Q: What surface does this nanobody cover on its target, a flavin reductase family protein from the Asgard group?

The target sequence is MLKKIEKGNSDLYPNPVALISAEYEGKESIITLAWVGTVCSSPPMVSISIRPSRFSYELVKSSREFVINIPTSSMIKQINLCGSKSGKTTDKWRICGFTKQLSKTISVPAIAECPVNMECKVTQVISLGSHEMFIAEVTQVHKDPDIHEKDGEMVVFARGKGGNYGKISRIM

The starting nanobody is QVQLQESGGGLVQPGGSLRLSCAASGSVSSIDSMGWYRQPPGKQREWVATINYDGSLYYADSVKGRFAISRDNAKNTVYLQMNDLKPEDTAVYYCNAEEFFDESWGQGTQVTVSS

The two are predicted to dock like this:
């Protein structure tokens, strides 16, 4: 069977699904992102890509801080809410029922219900086109003590139209 | 799948106005936001304006006060009113529809601001 040939597009699947919390001068929001990646091991660095039109973009750009919160499959409703509603008009913390956890190295709260939280300080912002990429050093990681038992509950975004989520199963 | 059709581009003198239109068809109920991007000659595509599903409006600093984005929900059409046009606004303007973790683009419409 011959492969279908297409113009260049963003067909890198599956993607991790992460909840990004951010805060600046009393304003706060959470956004669901799939364009999140590890970019350096020493120092430990990540990237996130955010559209300039998103409320969370303003928060991250101004504060230079964010938390990456890794959700579980029990949080699909919250993932959808944080992916579609604007934090400018919607209090995502309240409507999702999330509990704030104090961060150690930054001012942005972590989502206590998420089994992994990564505190991030932005070191570089790269203008691209539809998105800007924020490169950040990971300054602290919080993990539930039973995280290995929860790996199968982690959520990925599978190929397909909106909300096509998958879970991870161990092959080996 | 969402299809986008732009119209309204053209040649205009500095200080003039143009109104761009973008009609959406197909699975339009999945659209979270619509907006406009532009690609000036020899430069990267850059964001211009967005209207979210809840009606919130967002603009790039370079166009605030001169451009206005609006939506006609009955026609599934988004408009960009461009006033006080400047030579640096010359670009191909692209309509974008954002669906949750996905997006669609129009083919682009040329706007040229020249004396």
């Amino acid at each position: 069977m011959l492969k279908k040939i297409e113009k260049g597009n963003s067909d890198l699947y599956p993607n991790p699904v992460a909840l990004i919390s951010a805060e600046y001068e009393g304003k706060e929001s959470i956004i669901t992102l799939a364009w999140v990646g590890t970019v350096c091991s020493s120092p430990p660095m990540v990237s996130i890509s955010i559209r300039p039109s998103r409320f969370s973009y303003e928060l991250v750009k101004s504060s230079r801080e964010f938390v990456i919160n890794i959700p579980t499959s029990s949080m699909i409703k919250q993932i959808n809410l944080c992916g579609s509603k604007s934090g400018k008009t919607t209090d995502k913390w309240r409507i999702c029922g999330f509990t704030k956890q104090l961060s150690k190295t930054i001012s942005v709260p972590a989502i206590a219900e998420c089994p992994v939280n990564m505190e991030c300080k932005v070191t570089q912002v790269i203008s691209l086109g539809s998105h800007e990429m924020f490169i950040a050093e990971v300054t602290q990681v919080h993990k539930d003590p039973d995280i290995h038992e929860k790996d199968g509950e982690m959520v990925v975004f599978a190929r397909g139209k909106g909300g096509n989520y998958g879970k991870i199963s161990r092959i080996m | 799948q969402v299809q986008l059709q732009e119209s309204g581009g053209g040649l205009v003198q500095p200080g003039g106005s143009l109104r761009l239109s973008c009609a959406a068809s197909g699975s339009v109920s999945s659209i979270d936001s619509m907006g406009w991007y532009r690609q000036p000659p020899g430069k990267q595509r850059e964001w211009v304006a967005t209207i979210n599903y809840d009606g919130s409006l967002y603009y790039a600093d370079s166009v605030k006060g001169r451009f206005a984005i609006s939506r006609d929900n009955a026609k599934n059409t988004v408009y960009l009113q461009m006033n006080d046009l400047k030579p640096e606004d010359t670009a191909v303007y692209y309509c974008n529809a954002e669906e949750f973790f996905d997006e669609s683009w129009g083919q682009g419409t040329q706007v040229t601001v020249s004396s």

A: It covers mostly loops, with parts of a helix and nearby strands. The target offers basic R51 and R54, a largely polar stretch from N80 to T89, and a more hydrophobic patch around A34, F157 and Y165. All structures and binding effects here are computed, not measured. Each design mutates the template, meaning the best nanobody so far.

Q: What does S56→V do in the nanobody's CDR2?

A: S56 only grazes target T89. Predicted binding is about the same, so the template stays. Valine rests against target K88 and T89, apparently without a net benefit.

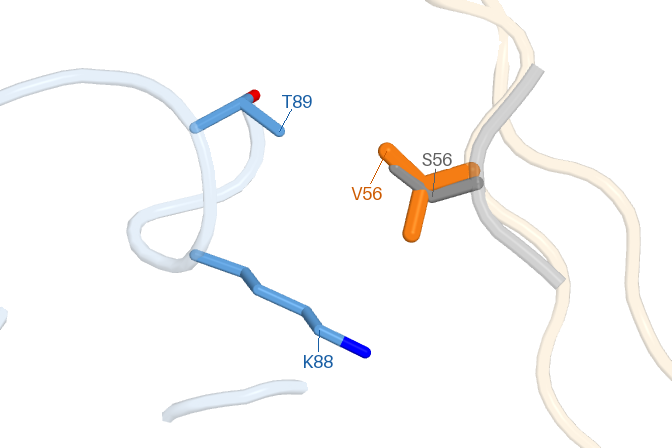
S56→V beside target K88 and T89, with the old side chain gray, the new one orange and target residues blue. Each close-up shows one of several predicted models, with close polar atoms joined by dashes; the text goes by what most predictions agree on, which may be fewer bonds.

Q: How about D54→L with E103→T?

A: D54 in CDR2 hydrogen-bonds to target T89, and E103 in CDR3 forms a salt bridge with target R51. This design is predicted to bind far worse and has no reliable pose. Losing either polar interaction could be responsible.

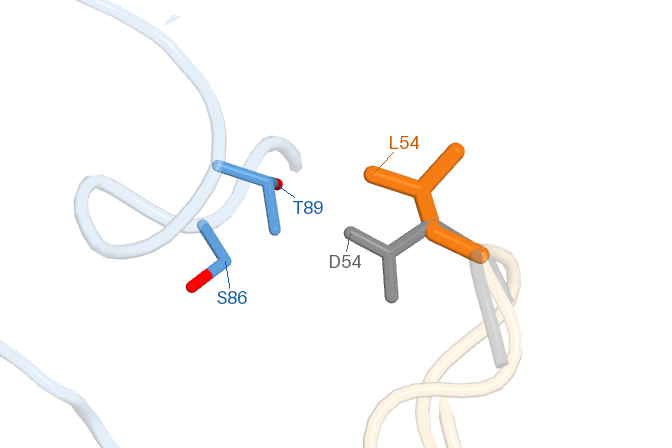
D54→L laid onto the template's pose, near target S86 and T89.

Q: And F101→Y with D102→S, both in CDR3?

A: F101 nestles among target T32, L33, A34, F157 and Y165, while D102 pairs with target K161. The design is predicted to bind more weakly. Its placement is uncertain, but burying a hydroxyl or removing a salt bridge could be costly.

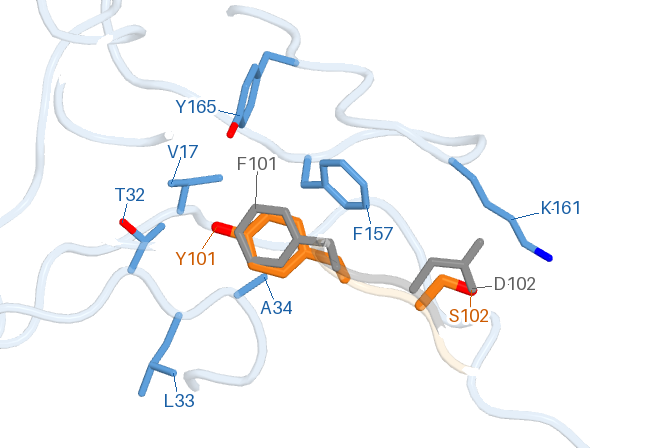
F101→Y and D102→S with target residues including A34, F157, K161 and Y165.

Q: What happens with D54→E and F100→I?

A: D54 bonds to target T89, and F100 in CDR3 lies against target N80, G83, G162, G163 and Y165. Predicted binding hardly changes, and neither mutation is kept. Glutamate preserves the hydrogen bond, while isoleucine retains only N80 and G83, suggesting that an aromatic ring is dispensable here.

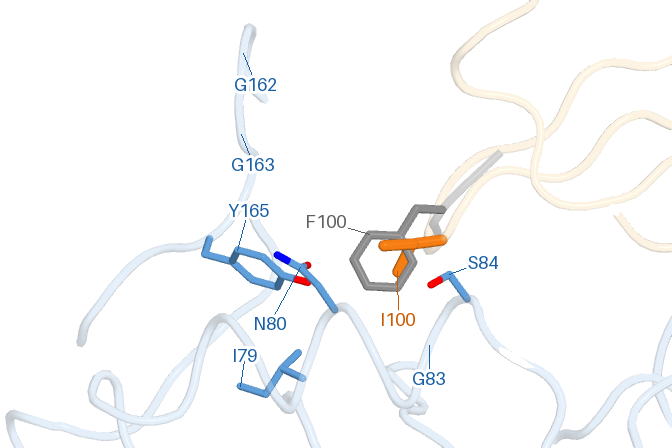
F100→I with target residues including N80, G83 and Y165.

Q: What about D32→H in CDR1?

A: D32 sits against target S84. The mutation is predicted to stabilize the complex, and this design becomes the template. Histidine touches the same serine, so the contacts do not explain the gain. One possibility is that partly burying histidine costs less than burying a charged carboxylate.

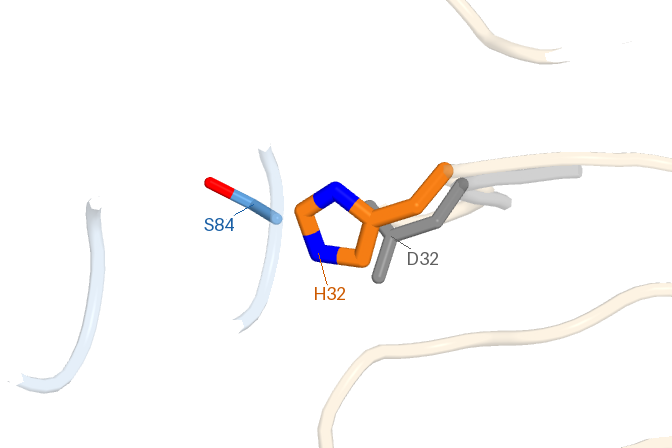
D32→H beside target S84.

Q: How does that template take D54→T with N96→M?

A: D54 has its bond to target T89, and N96 in CDR3 just brushes target R51. The pair is predicted to destabilize the complex greatly, leaving no dependable pose. Threonine may fall short of T89, or methionine may crowd the arginine.

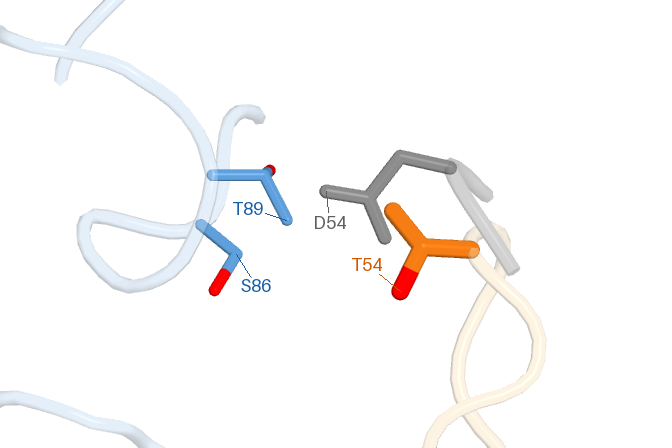
D54→T near target S86 and T89.

Q: And T50→R with Y58→T in CDR2?

A: Both original residues touch target S53, and Y58 also contacts target K88 and hydrogen-bonds to S86. The design is predicted to bind worse. Arginine gains a hydrogen bond to S53 but approaches target R51, where like charges probably repel. Threonine keeps only a faint contact with S53, which may also matter.

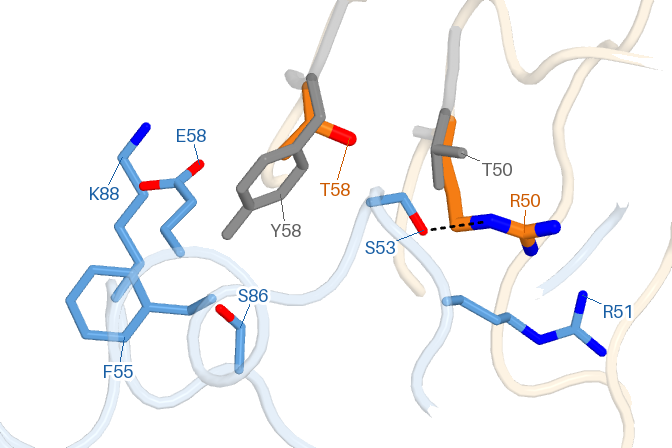
T50→R and Y58→T with target residues including R51, S53, S86 and K88.

Q: What follows from Y58→D with E98→N?

A: Y58 contacts target S53, S86 and K88, while E98 in CDR3 forms salt bridges with target R51 and R54. Much weaker binding is predicted, with no trustworthy pose. Removing the acid that serves both arginines is a plausible cause, though its effect is not isolated.

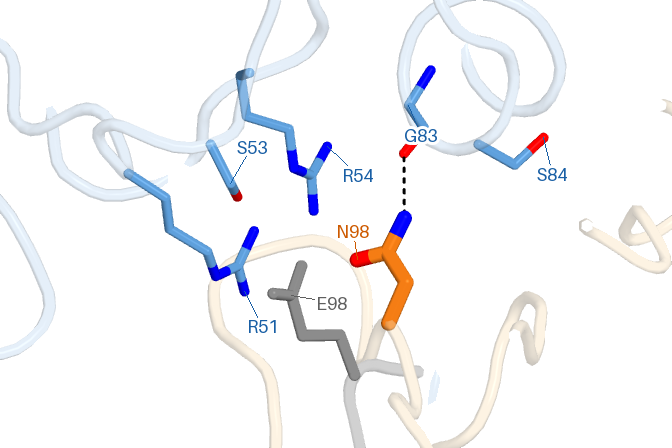
E98→N with target residues including R51 and R54.

Q: What about H32→D with D102→G?

A: H32 leans on target S84, and D102 has no lasting target contact in this template. The design is predicted to bind far worse and cannot be placed with confidence. It undoes the earlier histidine gain, and glycine may also make CDR3 too flexible.

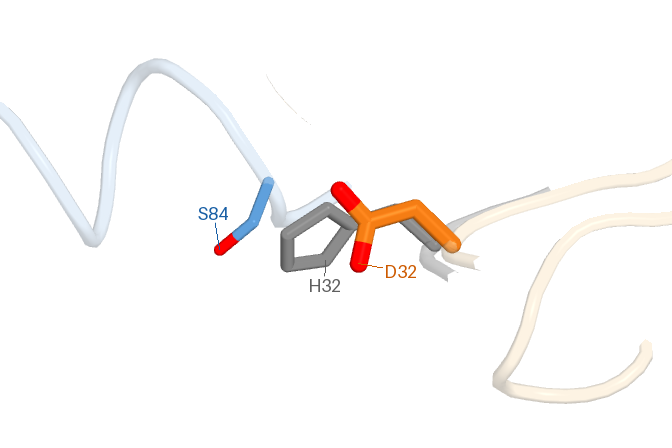
H32→D beside target S84.

Q: How do Y58→S and F100→M fare?

A: Y58 meets target S53, S86 and K88, and F100 now touches target G83 and Y165. This design is predicted to bind much more tightly and becomes the template. Serine hydrogen-bonds to the backbone of target S53, and methionine fits against target T32, I79, N80 and G83. Elsewhere, nanobody Q44 reaches target L128, and the backbone of nanobody L57 bonds to target K88. Replacing two rigid rings may let the surfaces settle closer, but neither mutation can take the credit alone.

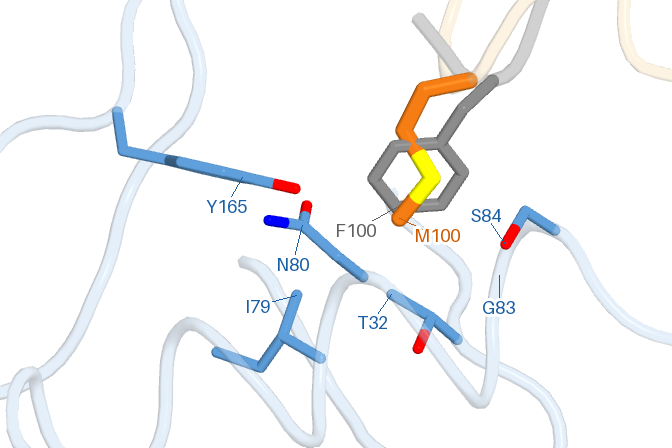
F100→M with target residues including T32, I79, N80 and G83.

Q: And M100→L from there?

A: M100 touches target T32, I79, N80 and G83. The design is predicted to bind about equally well, so methionine stays. Leucine retains N80 and G83, which suggests that nonpolar packing there is enough.

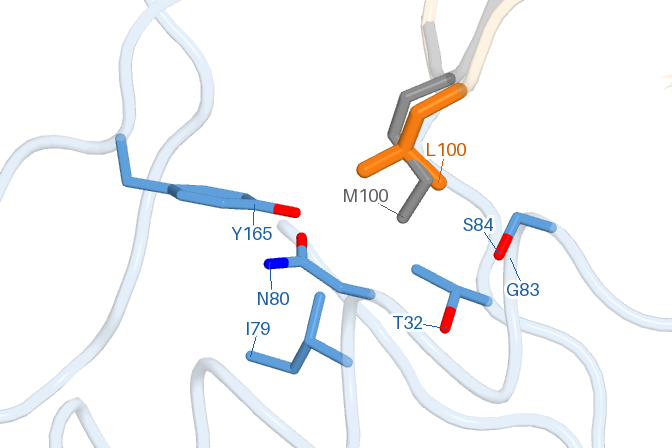
M100→L with target residues including T32, I79, N80 and G83.

Q: What does M100→N with E103→Q do?

A: M100 occupies that same site, and E103 pairs with target R51. Together the mutations are predicted to destabilize the complex severely. Both amides make only glancing contacts, and nanobody Y37, Q44 and S58 lose hydrogen bonds to the target. Giving up both packing and charge probably loosens the wider interface.

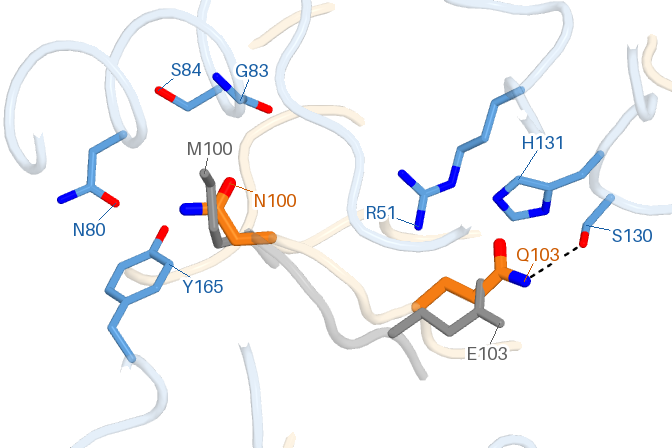
M100→N and E103→Q with target residues including R51, N80, G83 and S130.

Q: What if D54→E and S56→V come together?

A: D54 hydrogen-bonds to target T89, while S56 skims target S86 and T89. The design is predicted to bind better, and both mutations enter the template. The longer acid reaches target K85 for a salt bridge, and valine packs against S86 and T89. Each also appears in an earlier design with no predicted gain, so the benefit may depend on their pairing or on the changed template.

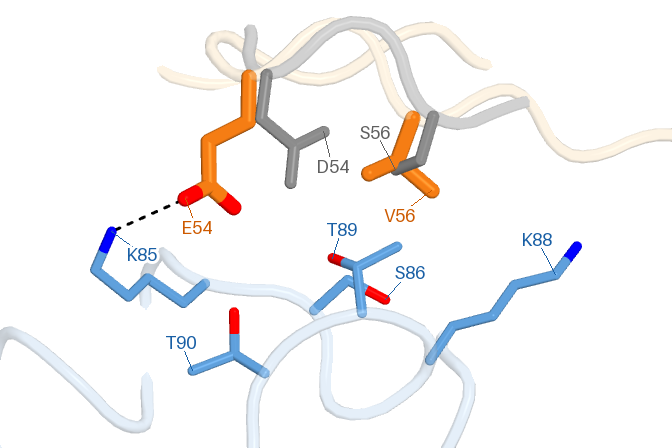
D54→E and S56→V with target residues including K85, S86 and T89.

Q: How about E103→W alone?

A: E103 holds its salt bridge to target R51. With tryptophan, the nanobody is predicted to bind more weakly. The ring finds target S10 and W35, but that packing apparently cannot replace the charge pair.

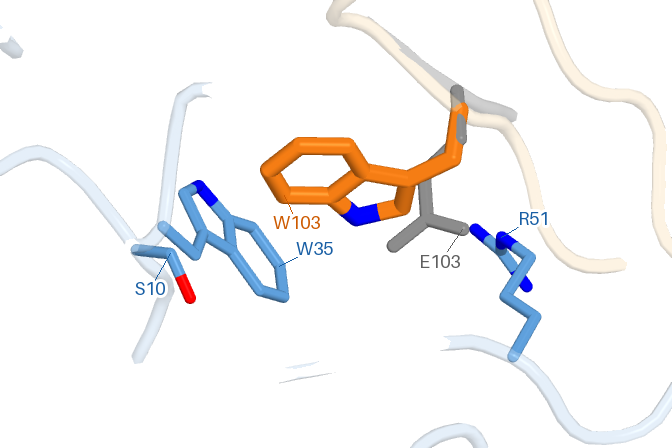
E103→W with target S10, W35 and R51.

Q: And E54→F with E98→R?

A: E54 pairs with target K85, and E98 with target R51 and R54. The design is predicted to bind far worse, and no reliable pose emerges. Both acids are gone, and an arginine facing two others would probably be repelled.

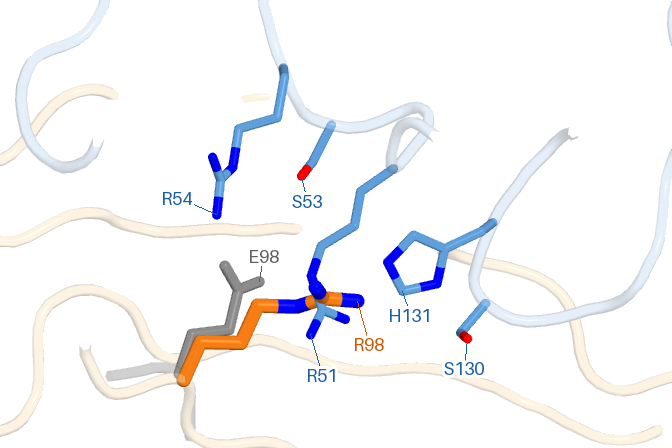
E98→R laid onto the template's pose, with target residues including R51 and R54.

Q: What comes of V28→T with N52→F?

A: V28 in CDR1 makes no consistent target contact, and N52 in CDR2 lightly touches target S84 and S86. The pair is predicted to stabilize the complex, and both are carried forward. Phenylalanine lies against target R54 and S86, while nanobody E54 trades its salt bridge for packing against target K85 and a bond to the S86 backbone. Threonine remains out of contact, so the ring, which can interact favorably with arginine, is the likelier contributor, though no design separates them.

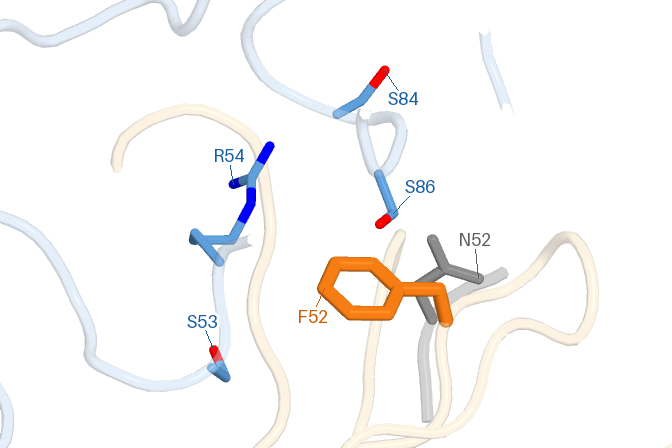
N52→F with target S53, R54, S84 and S86.

Q: What about F52→N with S58→Y?

A: F52 rests on target R54 and S86, and S58 now only grazes target S53. The design is predicted to bind much more weakly. Asparagine scarcely reaches S86, and although tyrosine regains its old contacts, nanobody Q44 loses target S127 and L128. Lost ring packing and a shift forced by the bulkier tyrosine could both contribute.

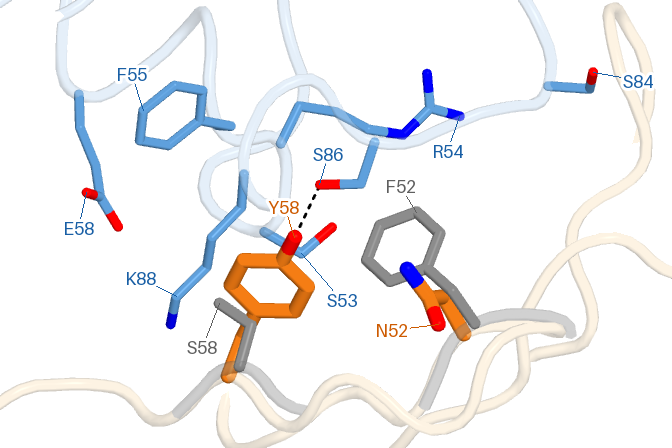
F52→N and S58→Y with target residues including S53, R54, S86 and K88.

Q: Which design is best overall?

A: It carries V28→T, D32→H, N52→F, D54→E, S56→V, Y58→S and F100→M, and is predicted to bind far better than the start, with a confidently modelled interface.

Its sequence is QVQLQESGGGLVQPGGSLRLSCAASGSTSSIHSMGWYRQPPGKQREWVATIFYEGVLSYADSVKGRFAISRDNAKNTVYLQMNDLKPEDTAVYYCNAEEMFDESWGQGTQVTVSS

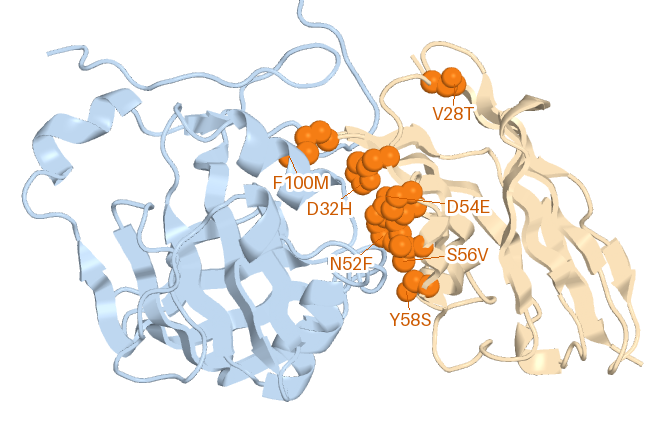
The whole final complex, with the target pale blue, the nanobody pale orange and side chains that differ from the start as orange spheres.

Q: What does this target want from a binder?

A: The predictions favor acids at nanobody positions 98 and 103, facing target R51. Between them, they favor methionine or leucine at 100 against target N80 and G83, and phenylalanine at 101 in the hydrophobic patch. In CDR1, histidine at 32 suits target S84 better than aspartate does.

In CDR2, the favored combination is an aromatic ring at 52, an acid at 54, valine at 56 and a small serine at 58, though these preferences rest on paired mutations. The nanobody's framework contributes too, with Y37 on target R51, Q44 on target L128, W47 on target P52 and S53, and W105 on target S130.

The predictions disfavor designs that put positive charge near target R51, remove the acids facing it, or make positions 100 and 101 more polar. Extra contacts alone are no sure gain, especially when they cost a salt bridge to that arginine.